Researcher: The site on this NIPSNAP domain-containing protein from Chloroflexota mixes greasy side chains with charged ones, mostly glutamates. How does a nanobody cover the first without stranding the second away from water?

The target is: MAIVERRIFYGKVGKRHLLIAQMRELDGLFQQFRIPFKTRLMSDFNSGSTDRIIFETEYDNPGDLEAAEAGGFSNPEAEQTFSQWSAKLNDLILYAEVNHWQNQD

The starting nanobody is: QVKLEESGGGLVQAGGSLRLSCAASGRTSSIFETGWFRQTPGKERELVAAIESQLFITHYADSVKGRFTISRDNAKSTVYLQMNSLKPEDTAVYYCAADLYLDDLSYWGPGTQVTVSS

The predicted pose of the binder on its target:
């Protein structure tokens, strides 16, 4: 069964397009380190809050998650790269939430 | 199973620094997030800081922002809490905790005492 990790980023006022670009950079980093997540990026549309961004990663089964941890994420260059990426994120958001879902299809 | 051990606690003067370490063993690749919590007698544990294993996304309590830094060394399966500009109100037992991707259980270390004297 597929697992979905949904991240909700609450962006700072005026930072929406930068936050979207930041999330597209993250998708590129997954490819660079051969991390096989399927990704989805969504922004608020016609809601009470327009500064929220949803970034989802999806993997086919729990074993794929453990393989990613042992593989691409364990690369020393990945540690430095994702740390630098996350430091830039802190300038763009007020708050972040993460939820894990299992598909029932 | 995951086991956590804290170290680096102790007695320090106000304005000083300490570095806490949380070493993880067992199925460490299952850890999604590692955090530091603290507790004073008669109060509930409160989140101090947390860091994600994969993306290094960090969270801090407002009371420690700018003074404490959480970091992770994946090769050593160790999370650090660098505590600078310590205040007497930072005195507490500090606990390391881990949440796993595929398990509802949180794993906790036994705790380490930090005492900040004025």
């Amino acid at each position: 069964m597929a697992i979905v990790e949904r991240r909700i980023f609450y962006g700072k006022v005026g930072k929406r397009h930068l936050l979207i670009a930041q999330m597209r950079e993250l998708d590129g980093l997954f490819q660079q380190f051969r991390i096989p997540f399927k990704t989805r990026l969504m922004s608020d549309f016609n809601s009470g809050s327009t500064d929220r961004i949803i970034f989802e990663t999806e993997y086919d089964n729990p074993g794929d998650l453990e393989a990613a941890e042992a593989g691409g994420f364990s690369n020393p260059e990945a540690e430095q790269t994702f740390s630098q990426w996350s430091a830039k994120l802190n300038d763009l958001i007020l708050y972040a939430e993460v939820n894990h879902w299992q598909n029932q299809d | 199973q995951v086991k956590l051990e804290e170290s680096g606690g102790g007695l320090v003067q106000a304005g000083g620094s300490l570095r806490l370490s949380c070493a993880a063993s067992g199925r460490t690749s299952s850890i999604f997030e590692t955090g530091w919590f603290r507790q004073t007698p008669g109060k509930e544990r409160e989140l101090v800081a947390a860091i994600e294993s994969q993306l290094f996304i960090t969270h801090y309590a407002d009371s420690v922002k700018g003074r404490f830094t959480i970091s992770r060394d994946n090769a050593k399966s160790t999370v650090y809490l660098q505590m600078n500009s310590l205040k007497p109100e930072d005195t507490a037992v500090y606990y390391c905790a881990a949440d796993l991707y595929l398990d509802d259980l949180s794993y906790w270390g036994p705790g380490t005492q930090v005492t900040v004297s004025s």

Modeller: The structures and outcomes here are all computed, not measured. Numbering runs sequentially along each chain, with no antibody scheme. In the binder's CDR2, L55, F56 and I57 cover largely hydrophobic surface, while E52 pairs with target R7. CDR1 and CDR3 reach the helix bearing target L65, E66 and E69.

Researcher: Is the S30Y/Q54H variant a tighter or looser binder?

Modeller: Tighter, by prediction, so it becomes the baseline. In CDR1, S30 has no steady contact, whereas Y30 lies against target E66 and hydrogen-bonds to it. H54 keeps the glutamine's hydrogen bond to target E69 and contact with F73, though binder Y101 loses its bond to E69. Neither swap can take sole credit.

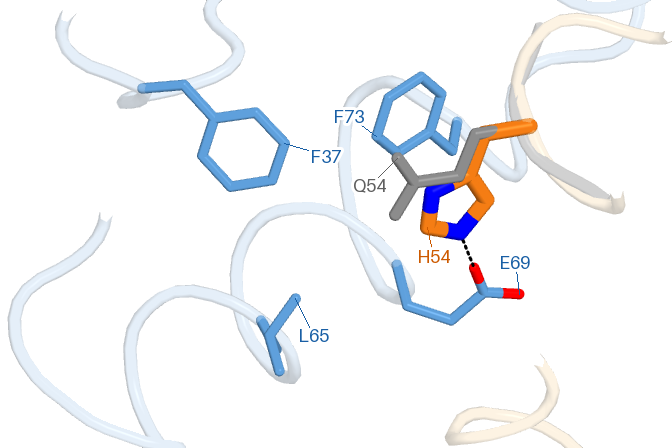
Q54H near target L65, E69 and F73, with the old side chain gray, the new one orange and target residues blue. Each close-up shows one of several predicted models, with close polar atoms joined by dashes; some don't hold up in repeat predictions, and the text doesn't count them.

Researcher: Does S29K/Y101L help or hurt?

Modeller: Neither, in the prediction. Lysine touches target E69 as serine does, without a salt bridge. In CDR3, leucine keeps the contact with target L65 and adds H100, while binder H59 loses target A96.

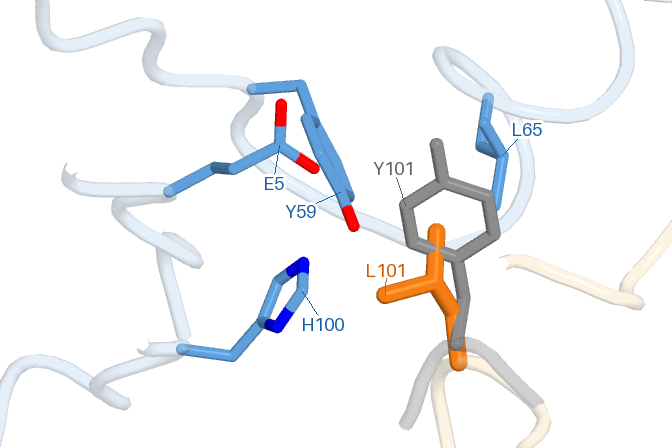
Y101L with target L65 and H100.

Researcher: How's binding affected by S29H?

Modeller: Predicted binding hardly moves. Histidine takes over the contact with target E69, and binder L102 picks up target Y59 to no clear benefit.

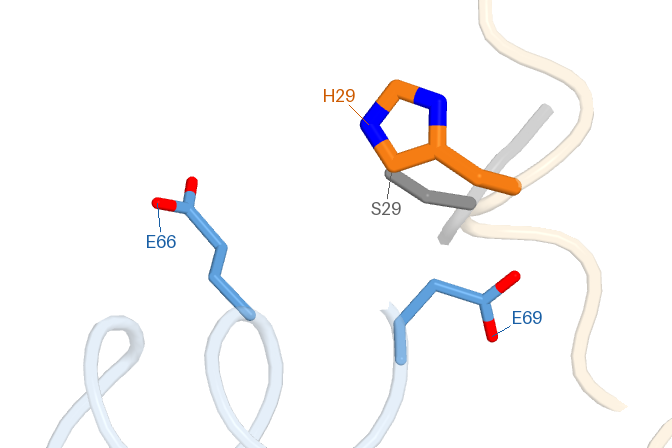
S29H beside target E66 and E69.

Researcher: Is S29N tighter or looser?

Modeller: Neither; computed affinity about matches the baseline. Asparagine also rests against target E69, suggesting that this position accepts various polar side chains.

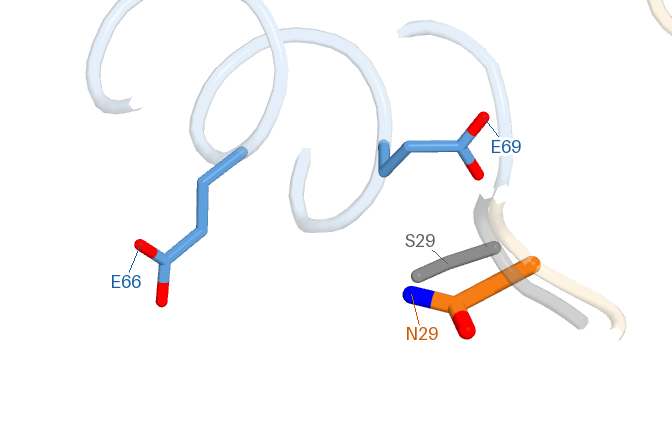
S29N beside target E66 and E69.

Researcher: Does Y101R help or hurt?

Modeller: It's predicted to help, and we carry it forward. Like tyrosine, arginine touches target L65, but it also reaches Y59 and forms a salt bridge with E5. Its long stem and charged tip seem to suit this mixed surface, despite the like charge of target R7 nearby.

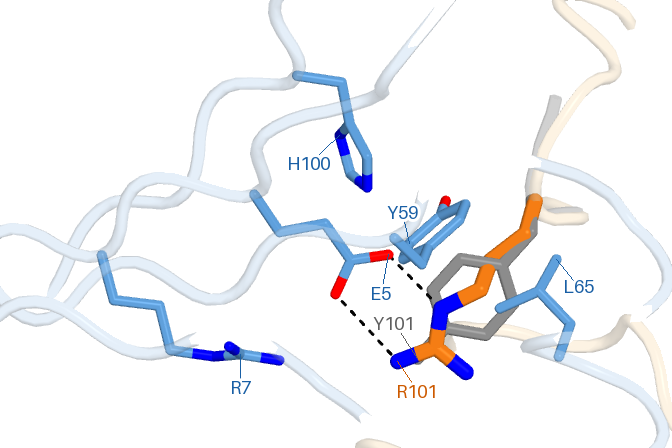
Y101R among target E5, R7, Y59 and L65.

Researcher: What does H54Q/F56Y do to binding?

Modeller: Little, as modelled. Glutamine keeps target F73 but drops the hydrogen bond to E69. Tyrosine reproduces phenylalanine's contacts with target E79, F82 and S83, and its backbone bond to S86, so either ring seems acceptable.

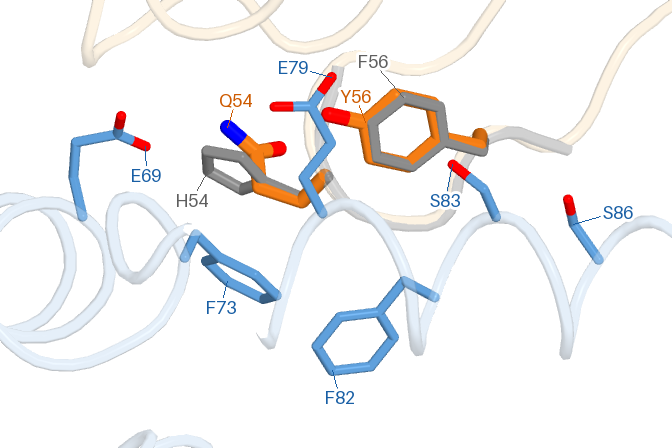
H54Q/F56Y with target E69, F73, F82 and S86.

Researcher: Tighter or looser with H54L/I57D?

Modeller: Predicted to be far looser, with no reliable docked arrangement. In the baseline, I57 nestles against target F9, W85 and L89, where a carboxylate would probably be costly to bury. Leucine also cannot make histidine's hydrogen bond to target E69, so either swap could contribute.

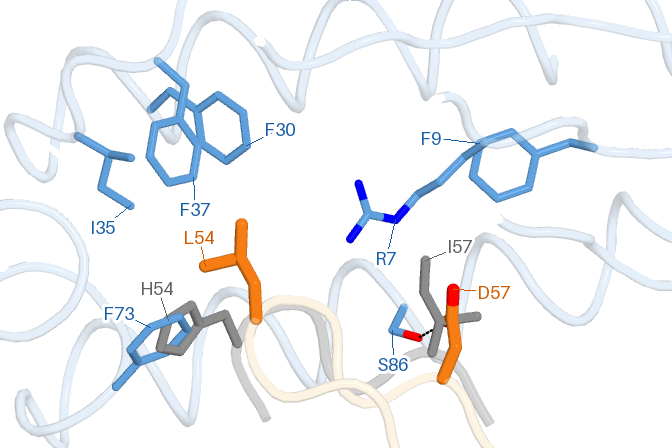
H54L/I57D near target F9, F37 and F73.

Researcher: Does L55H/F56R help or hurt?

Modeller: It hurts the prediction badly. Histidine hydrogen-bonds to target R7 but loses leucine's contact with F82, and arginine loses the ring's contact with E79. Polar groups probably fit poorly around target L26, F30 and F82.

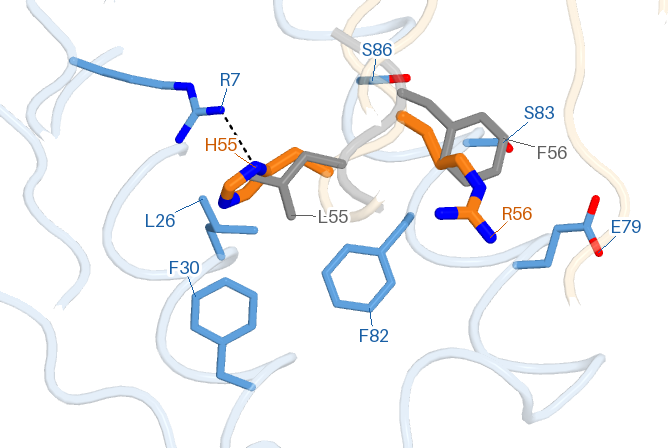
L55H/F56R with target R7, L26, F30 and F82.

Researcher: How does L102R affect binding?

Modeller: Negatively, by computation. In CDR3, leucine touches target I3, P62 and L65, while arginine keeps only P62 and finds no salt bridge. It apparently gives up hydrophobic contact without compensation.

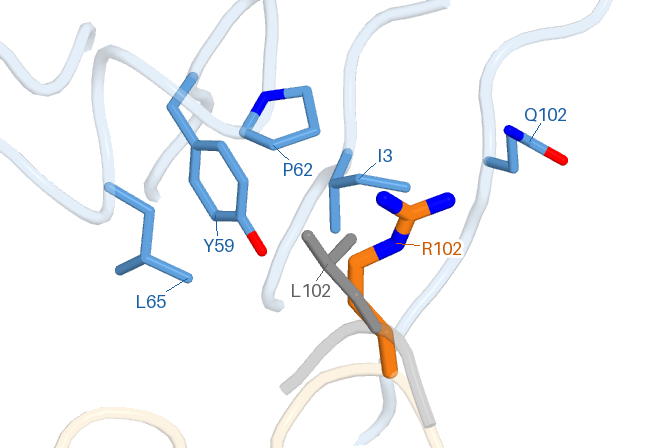
L102R near target I3, P62 and L65.

Researcher: Is Y30R/L55E tighter or looser?

Modeller: Much looser, the model says. R30 forms a salt bridge with target E66, and E55 with R7. But tyrosine's contact with target L65 goes, as do leucine's with L26, F30 and F82. The ion pairs seemingly cannot repay that loss.

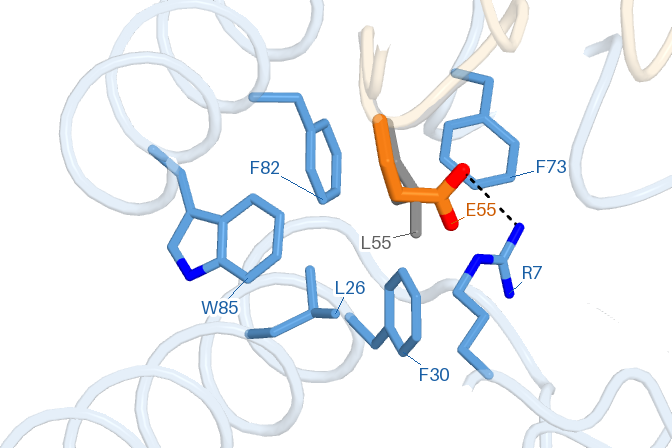
L55E with target R7, L26, F30 and F82.

Researcher: Does E52L/H54Y help or hurt?

Modeller: It's expected to hurt greatly, and the binder's placement becomes uncertain. Leucine cannot replace the salt bridge from E52 to target R7, and tyrosine may be too bulky beside target F73. Their effects can't be separated.

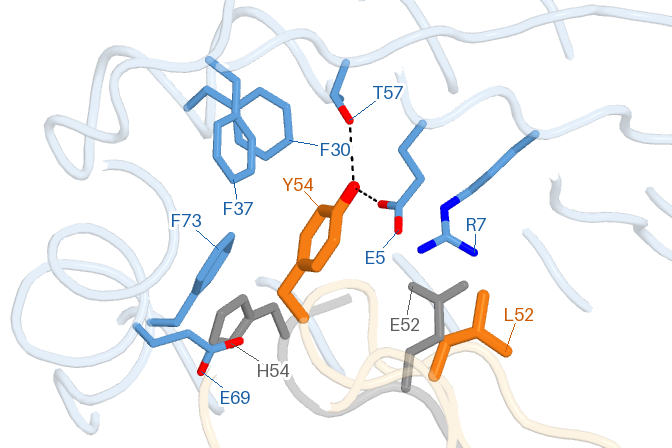
E52L/H54Y near target R7, E69 and F73.

Researcher: How's binding affected by E52K/L102Q?

Modeller: Very negatively in the prediction, again without a trustworthy complex. Lysine would bring positive charge to target R7, and glutamine puts a polar group where leucine meets I3, P62 and L65. Both are plausible costs.

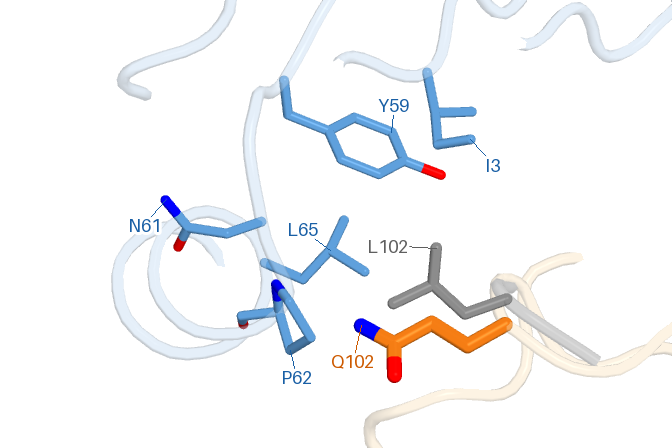
L102Q, laid onto the earlier design's pose, near target I3, P62 and L65.

Researcher: Is S29Y/F56E tighter or looser?

Modeller: Far looser, as computed, and no dependable binding mode emerges. Glutamate would replace a ring beside target F82 and face the like charge of E79. Tyrosine in place of the serine beside target E69 may also contribute.

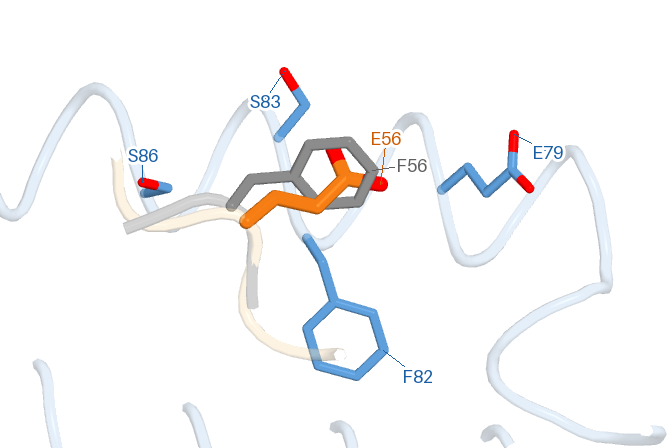
F56E near target E79, F82 and S83.

Researcher: Does S29K/L102R help or hurt?

Modeller: It helps in the prediction and becomes the baseline. K29 touches target A70 instead of E69, and R102, though losing I3 and P62, keeps L65 and forms a salt bridge with E66. Binder L55 gains target F73, while H54 loses its hydrogen bond to E69. Since L102R alone is unfavorable, the swaps appear to cooperate, perhaps through a small shift in pose.

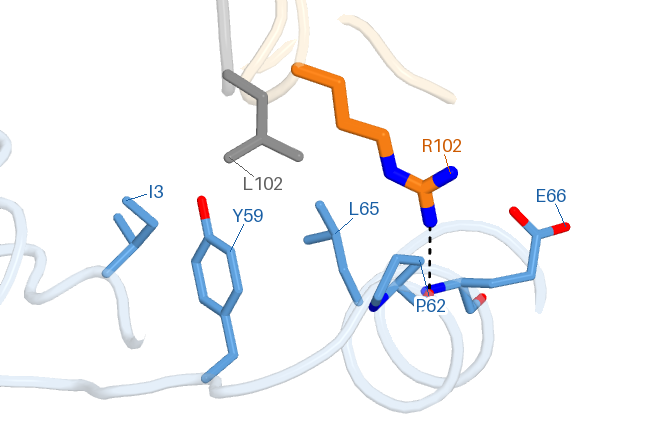
L102R with target P62, L65 and E66.

Researcher: What happens to binding with L55Y/F56V?

Modeller: Predicted binding falls sharply. Tyrosine keeps leucine's contacts and adds target W85, while the smaller valine loses E79. Binder K29 and Y30 also lose contacts along the target helix. Shape may matter as much as greasiness here.

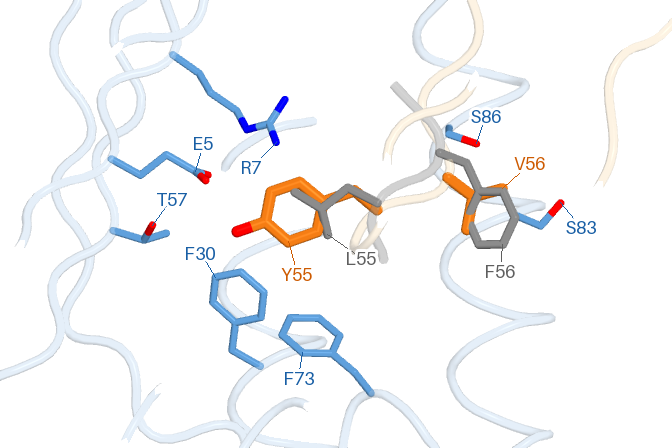
L55Y/F56V with target R7, F30, F73 and S83.

Researcher: Tighter or looser with K29L?

Modeller: Far looser, by prediction. Leucine touches target E66 instead of A70, and binder R101 loses its salt bridge to target E5. Lysine has no salt bridge of its own, so its role may be indirect, favoring the pose in which the CDR3 arginines both engage.

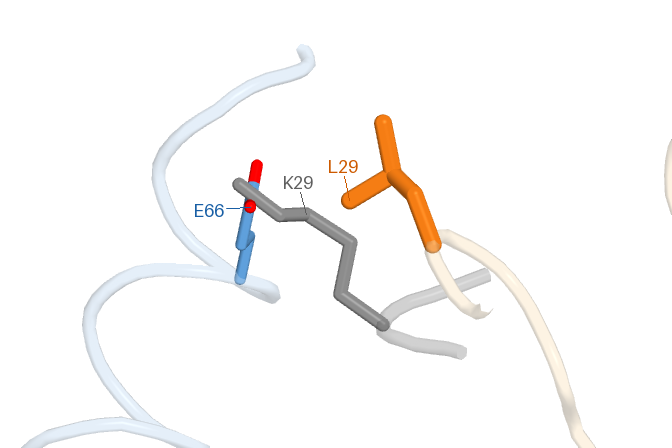
K29L near target E66, with the old binder laid onto the new pose.

Researcher: Does R102P help or hurt?

Modeller: It hurts modelled binding. Proline only grazes target I3 and Y59, giving up L65 and the salt bridge to E66. Binder K29 also loses target A70, which fits the idea that positions 29 and 102 are coupled.

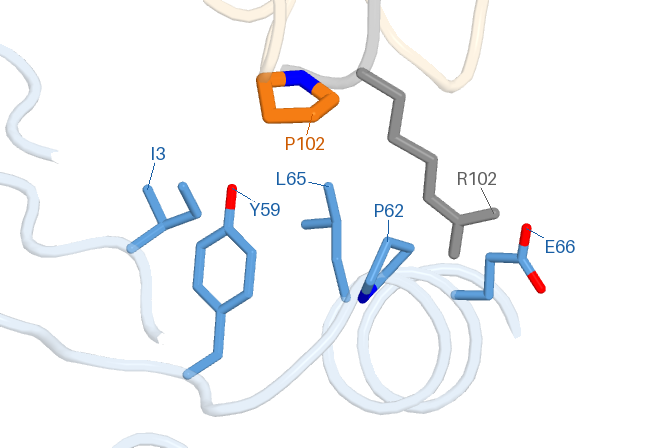
R102P near target I3, Y59, L65 and E66.

Researcher: How's binding affected by H54R/D99H?

Modeller: Negatively, in the model. R54 keeps target F73 and forms salt bridges with E69 and E79, but binder K29 and Y30 lose helix contacts, which may offset that gain. Position 99 has no steady contact before or after, so contacts can't reveal its share.

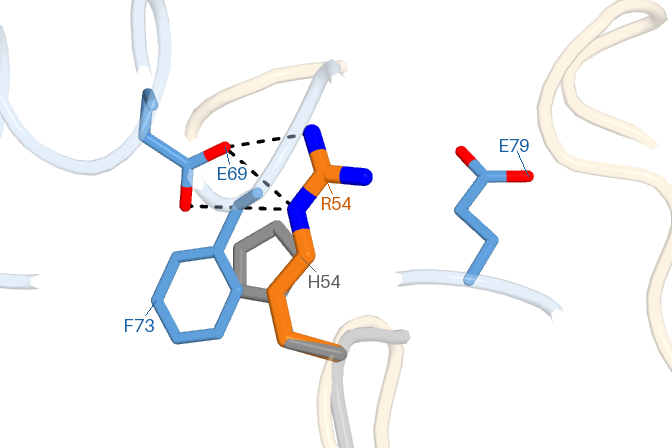
H54R with target E69, F73 and E79.

Researcher: Is H54F tighter or looser?

Modeller: Much looser, as predicted. Phenylalanine keeps target F73 but leaves E69 for F30, I35 and F82, and binder Y30 loses its hydrogen bond to target E66. The greasy ring may pull the binder out of register.

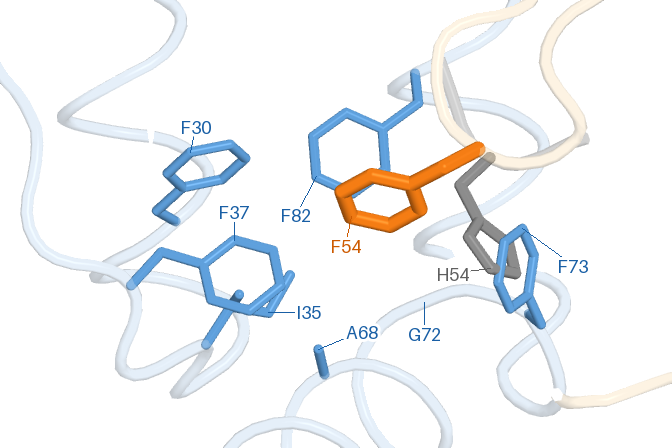
H54F among target F30, I35, F73 and F82.

Researcher: Which design comes out best?

Modeller: The one carrying S29K/S30Y/Q54H/Y101R/L102R, predicted to bind far better than the start, with a confidently modelled interface.

Its sequence is: QVKLEESGGGLVQAGGSLRLSCAASGRTKYIFETGWFRQTPGKERELVAAIESHLFITHYADSVKGRFTISRDNAKSTVYLQMNSLKPEDTAVYYCAADLRRDDLSYWGPGTQVTVSS

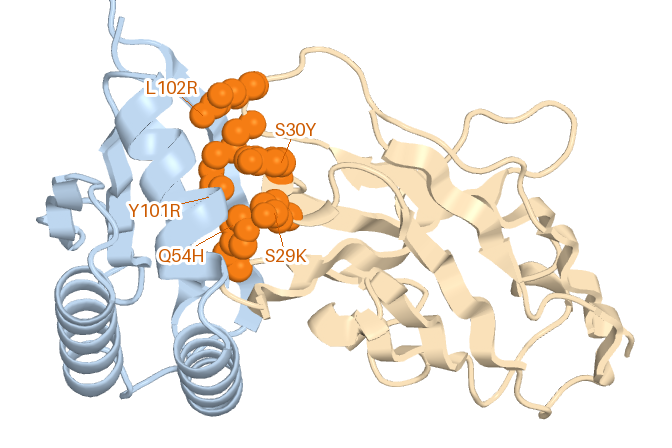
The final complex, target pale blue and binder pale orange, with side chains that differ from the start as orange spheres.

Researcher: So what does this target want from a binder?

Modeller: The predictions favor a hydrophobic CDR2 core: leucine at 55 against target L26, F30 and F82, phenylalanine or tyrosine at 56, and isoleucine at 57 against target F9, W85 and L89. Beside it they favor E52 paired with target R7, and a modest polar residue, histidine or perhaps glutamine, at 54. The support for 52 and 55 to 57 comes only from paired swaps.

Around that core, they favor tyrosine at 30 bonding to target E66, arginine at 101 reaching target E5, and arginine at 102 reaching E66 when lysine occupies 29. They disfavor charge in the core, phenylalanine at 54, leucine at 29, proline at 102, and salt bridges gained at the expense of close packing.